Reshaping a minibinder against a Norzivirales coat protein

The surface this binder covers is a stretch of beta sheet, with hydrophobic and charged side chains exposed, bordered by loops that include a run of prolines. It belongs to a coat protein from the Norzivirales, and the binder is a helical protein of 88 residues. All structures and binding outcomes here are computed rather than measured.

Target sequence: MTISLSNITGSAQTGLTTPGYTVVADVPPPGTKGKQYAVSALTGTQVGVEASLVGNPFTLTYIGPTNPKGPPAVSQTTGQPTSTPRNTHKWIVRKGMEVVSGYFATANFTLQMDIPAGAELKDPESIRAALSALIGALSQISSGMGDTLVSGVM

Starting binder: SKMEKELLRFVRKNVKDVEIYNFFMDAIENVFMVMSFYEDDYEDTEDEKHEKNIKWIQYKYRKNFGGYDLKILDKVAKYYRKLIKKYQ

Modelled complex:
């Protein structure tokens, strides 16, 4: 099973109570090699937050590599790889935010994973561990990161 | 990009309806963001990618607003095509 997003349990955030997100399939922009979902409903208590609306989006998009690359060629002289090709994967959350009364700008929260081509077969455990650590770290600091983004204090 | 900035400026100057304004600001930024992720996609030329962006924006506009104010949709599409020629 590849990318398939269902209802999301959000990590803890100051001022939100048990936040969750119901999603539906959505049509991504042209060229997207992946899938997009719109938040159709919020669960828990999230006062002042809106589900996805026209010009005020709340979407999650997976973008995979356009042209997946294989492992690098190996120098017959040194035994070293001759290049470092990468397969890039992204997750993007786009959330419309009111900046002045009635007017919205869209924030972009982007996770980029640049996988050295060849590691998919040679070292899948390292790929899995990196993803596990990243998700775990973000979960651990979720509320503190949100506080930093809101306050501007590092 | 310069093209994205000019297109957004055109929307700021020419779109008075708040809902249509918010639509264009979001949609334009979205297509340019995705396009930047696929700079090395050689299956489409730059011009072909921009034309697909225009068609996607027109599709989303009609889905959300129906036949309402198609004049502004046409003006934005025409200006975008003008910018495509400018930056060839």
């Amino acid at each position: 099973m590849t990318i398939s997003l269902s209802n999301i349990t959000g990590s803890a955030q100051t001022g939100l109570t048990t936040p969750g997100y119901t999603v539906v399939a959505d049509v991504p922009p042209p060229g997207t090699k992946g899938k997009q979902y719109a938040v159709s409903a919020l669960t828990g208590t999230q006062v002042g937050v809106e589900a996805s609306l026209v010009g005020n989006p709340f979407t999650l998009t997976y973008i995979g590599p356009t042209n997946p690359k294989g492992p690098p060629a190996v120098s017959q002289t040194t035994g070293q790889p001759t290049s470092t090709p990468r397969n890039t994967h992204k997750w993007i959350v786009r959330k419309g935010m009111e900046v002045v009364s009635g007017y919205f700008a869209t924030a972009n929260f982007t996770l980029q994973m640049d996988i050295p081509a060849g590691a998919e077969l040679k070292d899948p455990e390292s790929i899995r561990a990196a993803l596990s650590a990243l998700i775990g770290a973000l979960s651990q600091i979720s509320s503190g990161m949100g506080d930093t983004l809101v306050s501007g204090v590092m | 990009s310069k093209m994205e900035k000019e297109l957004l400026r055109f929307v700021r100057k020419n779109v008075k309806d708040v809902e249509i304004y918010n639509f264009f600001m979001d949609a334009i930024e979205n297509v340019f963001m995705v396009m930047s992720f696929y700079e090395d996609d050689y299956e489409d030329t730059e011009d072909e990618k921009h034309e697909k962006n225009i068609k996607w924006i027109q599709y989303k506009y009609r889905k959300n607003f129906g036949g309402y104010d198609l004049k502004i949709l046409d003006k934005v599409a025409k200006y975008y095509r003008k910018l495509i020629k400018k930056y060839q």

The binder lays its second helix across the sheet, with its third helix and the loop between them alongside. Each variant makes swaps in the best binder so far, called the template, and is compared with it.

N22Y with D41N: a far worse binder, by prediction. No reliable pose emerges. In the template, Asn22 hydrogen-bonds to the backbone of target Gly102 and Phe104, and Asp41 rests on target Thr66. A bulky tyrosine may not fit where the small amide does, though either swap could be responsible.

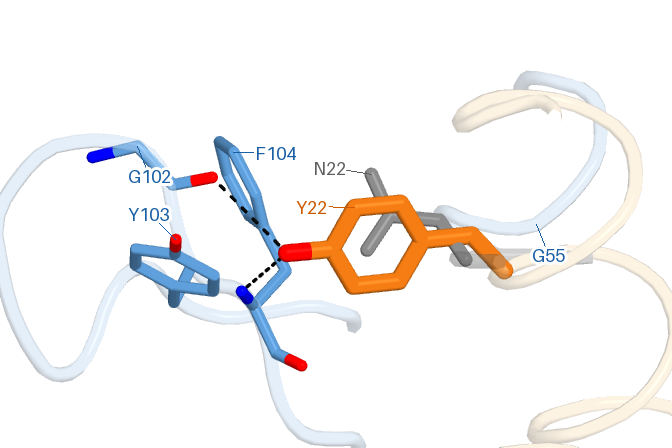
N22Y near target Gly55, Gly102, Tyr103 and Phe104, with the old side chain gray, the new one orange and target residues blue. Each close-up shows one of several predicted models, with close polar atoms joined by dashes; the discussion ignores those that don't recur across predictions.

After M33E and W56V, the binder is predicted to hold the target far more loosely than the template does, and its placement is uncertain. The template's Met33 lies on target Ile92 and Arg94, while its Trp56 covers target Pro28 to Pro30 and hydrogen-bonds to the Pro28 backbone. Glutamate puts charge beside a hydrophobic residue, and valine offers the prolines no ring to stack against. Both plausibly hurt.

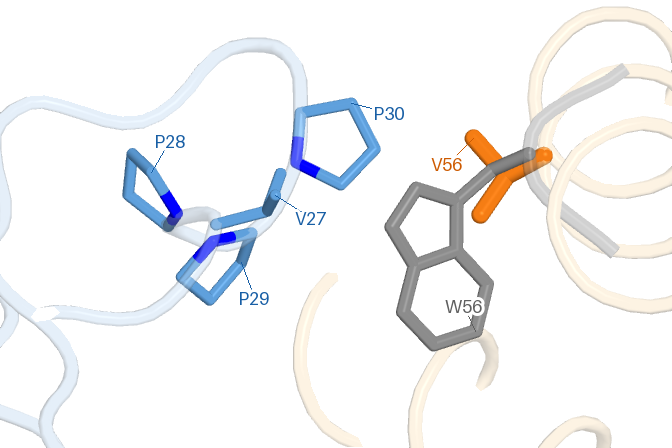
W56V beside target Val27, Pro28, Pro29 and Pro30.

There is reason to expect that V34Y and F37I make binding weaker. Binder Tyr34 keeps valine's contact with target Pro29 and adds Thr32, Thr61 and Ile63, hydrogen-bonding to Thr61. But where the binder's Phe37 spanned target Ile63, Lys90 and Ile92, isoleucine reaches only Ile63. The added contacts may not make up for the lost ring.

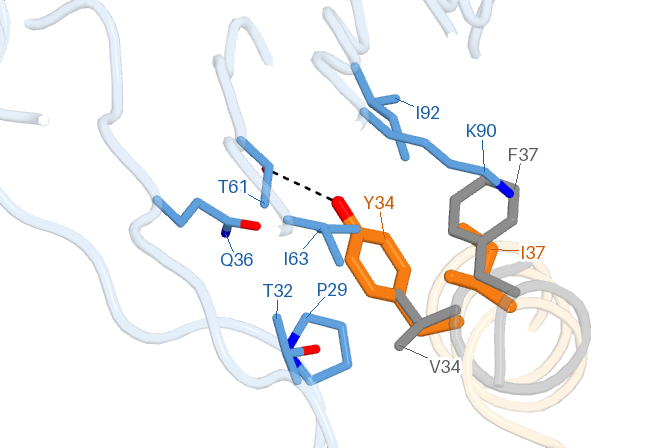
V34Y and F37I among target Pro29, Thr61, Ile63, Lys90 and Ile92.

The sequence containing V34A and F37W is predicted to bind with about unchanged tightness. Binder Ala34 still touches target Pro29. The tryptophan keeps target Ile63 and Ile92 and trades Lys90 for Pro29, perhaps filling room left by the smaller alanine.

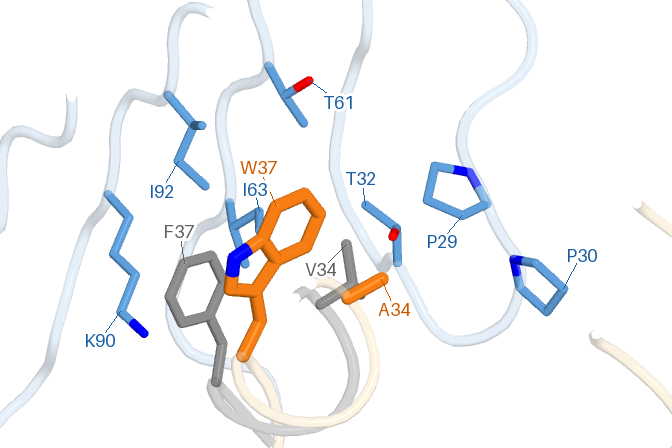
V34A and F37W near target Pro29, Ile63, Lys90 and Ile92.

For predicted binding, V18Y with D40E is harmful. Tyrosine meets target Tyr103 just as valine did, and binder residue 40 loses its faint contact with target Lys69. Nearby, the binder's Asn22 no longer packs against target Phe104, so the larger ring may disturb that end of the helix.

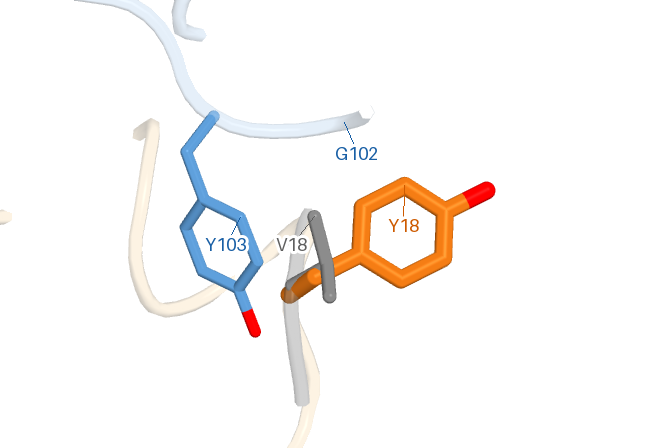
V18Y beside target Gly102 and Tyr103.

With D41Y and N53D, the modelled binder holds the target less firmly. Its Tyr41 now lies on target Gly31 and hydrogen-bonds to the Lys33 backbone, but its Tyr38 loses those same contacts, suggesting that the rings compete. Binder residue 53 only grazes target Pro30, before and after.

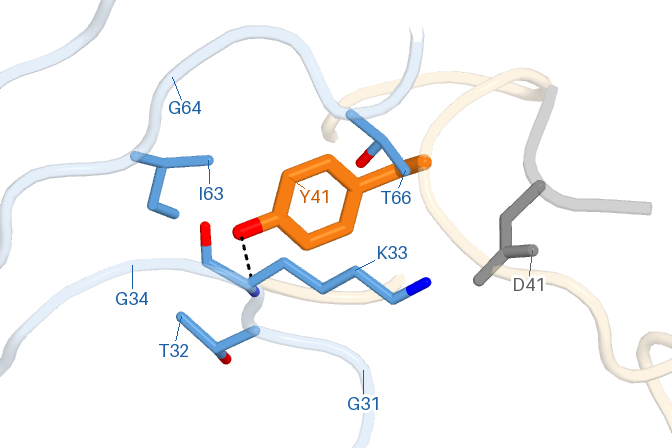
D41Y near target Gly31, Lys33 and Thr66, with the old binder laid onto the new pose.

D26G with E29D: a far worse predicted binder, with no dependable pose. The template's Asp26 and Glu29 both form salt bridges with target Arg94, and Asp26 also touches target Pro57 and hydrogen-bonds to Thr106. Glycine removes that side chain and tends to destabilize helices, while aspartate shortens the other acid's reach.

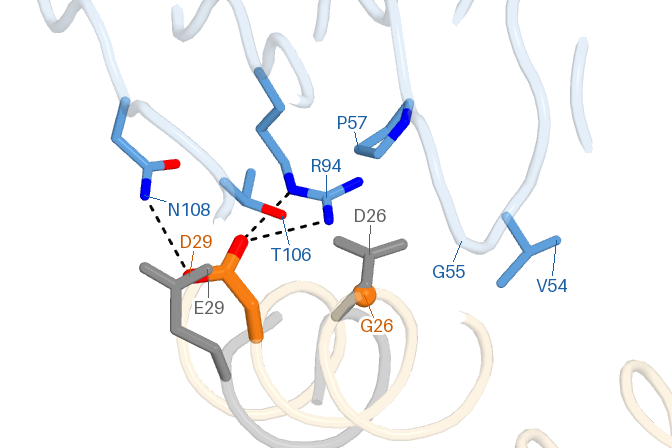
D26G and E29D near target Pro57, Arg94 and Thr106.

After F37Y and Y42D, the binder is expected to hold on about as tightly as the template. Its Tyr37 covers target Ile63, Lys90 and Ile92 as phenylalanine did, so the hydroxyl seems tolerated. Binder residue 42 has no lasting contact in either form.

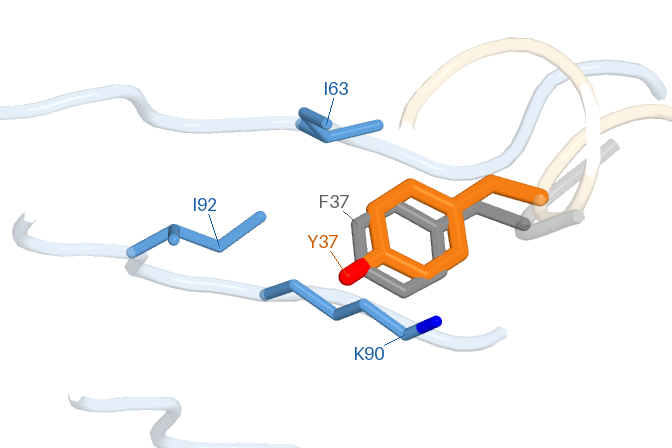
F37Y against target Ile63, Lys90 and Ile92.

The models suggest that Y21W and K60A make binding weaker. Tryptophan sits on target Tyr103, as tyrosine did, and finds no new partner. Alanine gives up the salt bridge from binder Lys60 to the target's own Asp26. Either the changed ring or the lost charge pair could matter.

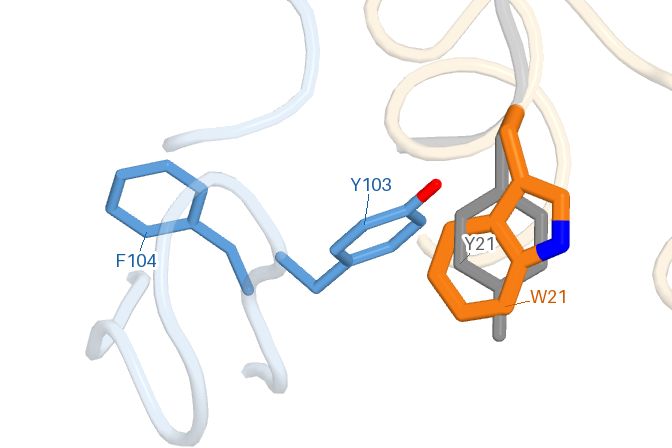
Y21W beside target Tyr103 and Phe104.

The sequence containing V18P and D26E is predicted to bind more loosely. Binder Pro18 still touches target Tyr103, though proline can strain a helix. Binder Glu26 keeps the salt bridge to target Arg94 but loses the hydrogen bond to Thr106, hinting that length matters here as well as charge.

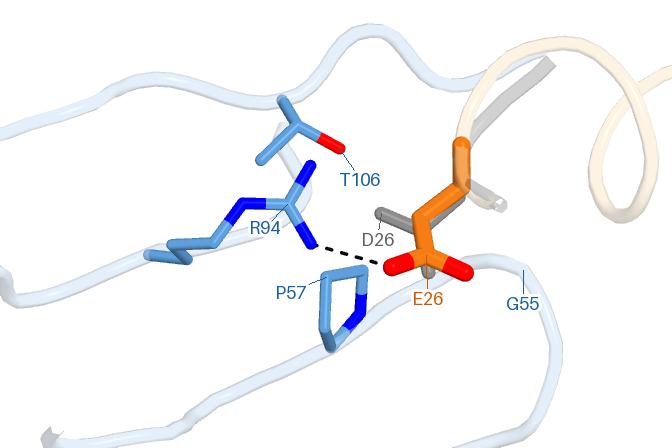
D26E near target Gly55, Pro57, Arg94 and Thr106.

For binding, E29D with Y38F is computed to be harmful. Binder Asp29 still pairs with target Arg94, which suggests that D26G did more of the earlier damage. Lacking a hydroxyl, binder Phe38 loses tyrosine's hydrogen bonds to the backbone of target Lys33 and Gly64 and touches only Thr32 and Ile63. That is the likelier cost.

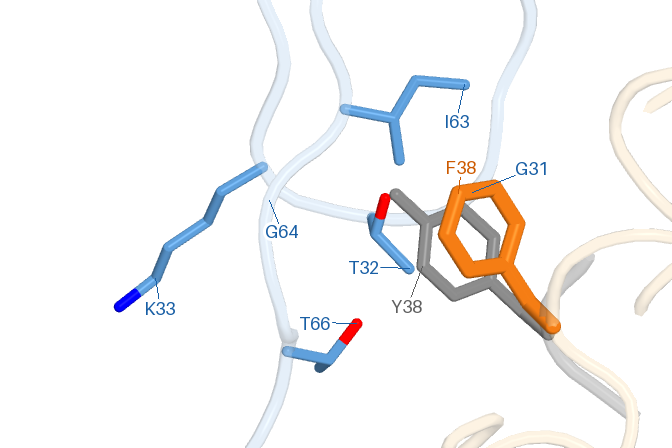
Y38F among target Thr32, Lys33, Ile63, Gly64 and Thr66.

With N30E and K49R, the binder is predicted to hold the target more firmly. Its Glu30 keeps asparagine's packing on target Pro29 and Arg94, and adds a salt bridge to Arg94 and a hydrogen bond to Gln36. Binder residue 49 makes no lasting contact either way, and the Lys60 salt bridge disappears. The new acid is the likelier source of the gain, though it is not tested alone. This variant becomes the template.

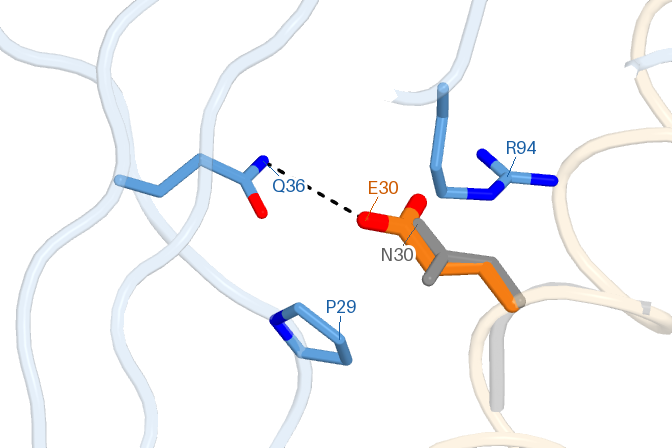
N30E beside target Pro29, Gln36 and Arg94.

Y21H with D41I: a worse binder in the model. Histidine still meets target Tyr103, but with a smaller, more polar ring. In this template, binder Asp41 has a backbone hydrogen bond with target Asn67, whereas isoleucine keeps no lasting contact and may suit the loop poorly.

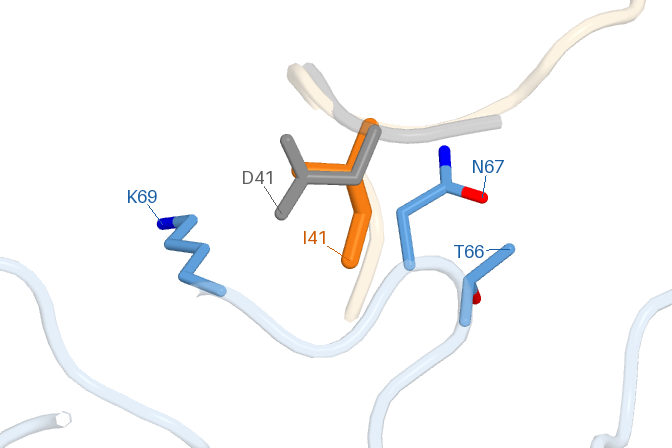
D41I near target Thr66, Asn67 and Lys69.

After V18I and D74K, the predicted hold is about as tight as the template's. Isoleucine packs against target Gly102 and Tyr103, as valine does here. Binder residue 74, in the fourth helix, stays clear of the target with either charge.

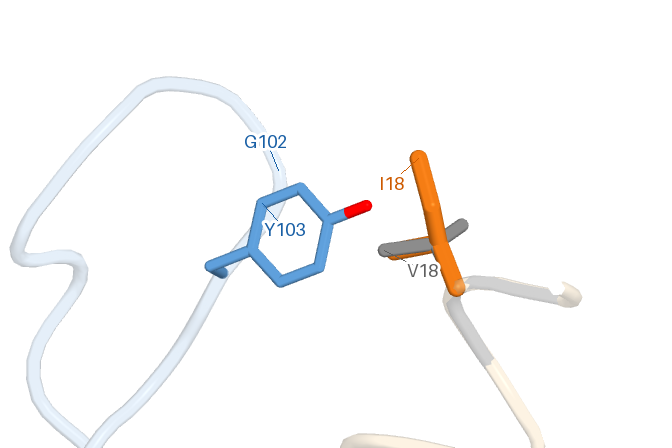
V18I beside target Gly102 and Tyr103.

There is reason to expect that N53Q and K60M make binding neither stronger nor weaker. The longer glutamine reaches target Pro30 and hydrogen-bonds to its backbone, while methionine drops what is now only a faint contact with target Asp26. The binder's Tyr38 loses some contacts, perhaps offsetting any gain.

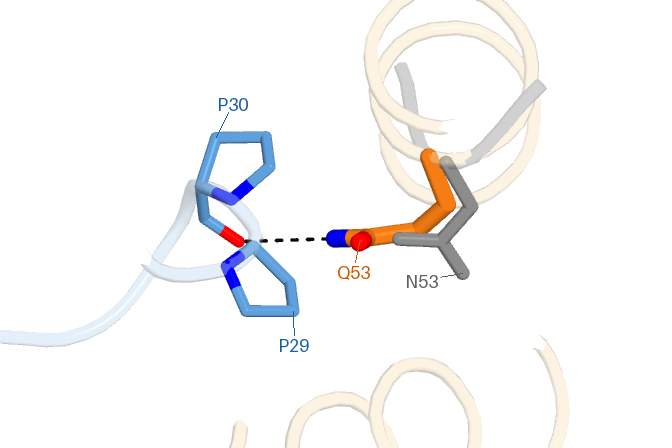
N53Q near target Pro29 and Pro30.

The sequence containing V18I and Y42D is predicted to bind more tightly. Binder Ile18 keeps the same partners. In this template Tyr42 touches and hydrogen-bonds to target Gly31, whereas aspartate only brushes target Thr66 and Asn67. Binder Val34 and Arg49 now reach Gly31, and Arg49 also meets target Pro30, so removing the ring may let them settle closer. Each swap appeared earlier in a neutral pair, and neither can take sole credit. Both enter the template.

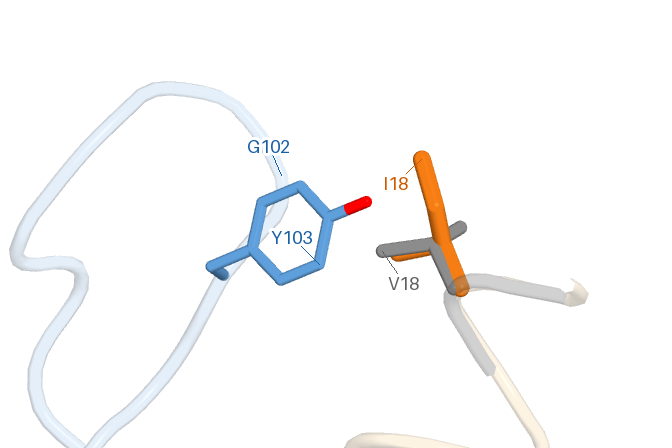
V18I against target Gly102 and Tyr103.

For predicted binding, Y68K with D74K is inconsequential. Neither binder position stays in touch with the target, before or after. A salt bridge appears between binder Glu39 and target Lys69, with no evident benefit.

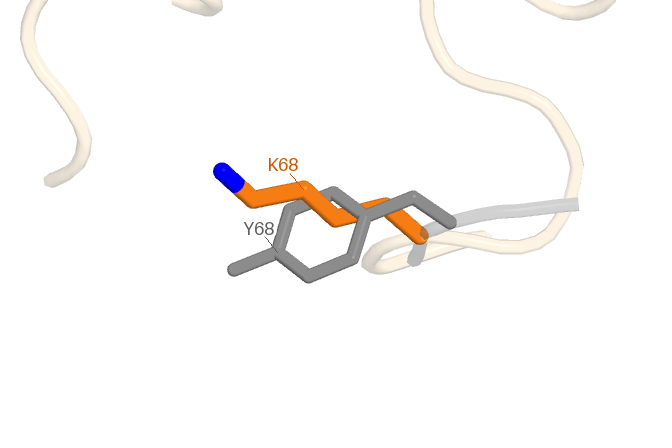
Y68K, with no target residue close enough to be drawn.

With E30N and R49K, the modelled binder holds the target less firmly. Its Asn30 still packs on target Pro29 and Arg94 but loses the salt bridge and the hydrogen bond to Gln36, while its Lys49 loses arginine's contact with target Pro30 and Gly31. Undoing this pair supports its value, again without separating the two swaps.

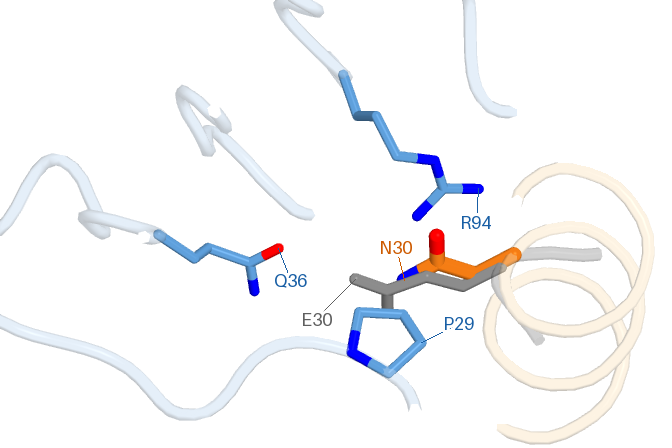
E30N beside target Pro29, Gln36 and Arg94.

The best design carries V18I, N30E, Y42D and K49R. It is predicted to bind far better than the starting binder, with a confidently modelled interface.

Final binder: SKMEKELLRFVRKNVKDIEIYNFFMDAIEEVFMVMSFYEDDDEDTEDERHEKNIKWIQYKYRKNFGGYDLKILDKVAKYYRKLIKKYQ

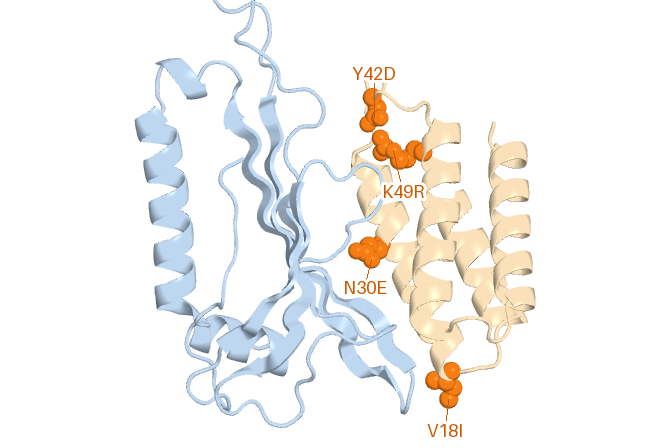
The final complex, with the target pale blue, the binder pale orange and side chains that differ from the start as orange spheres.

The predictions favor a binder that meets target Arg94 with acids, aspartate at binder position 26 and glutamate at 30. Beside them, Met33 and an aromatic residue at 37 cover the target's hydrophobic patch around Ile63 and Ile92. The target's proline loop is best served by binder Trp56, a small residue at 34 and, apparently, Arg49, with aspartate rather than tyrosine at 42 in the final setting. At the other end, binder Asn22 hydrogen-bonds to the target backbone, Ile18 and Tyr21 flank target Tyr103, and Phe23, Asn64 and Phe65 rest on target Val54. In the binder's loop, the predictions favor keeping Asp41 and Tyr38, although the tyrosine's contacts fade in the final model.

Since swaps come in pairs, the cautions are inferences. The predictions disfavor tyrosine at binder positions 18, 22 or 41, proline at 18, glycine at 26, charge at 33, and losing the rings at 37 or 56. Swaps away from the interface, at 68 and 74, offer no predicted gain.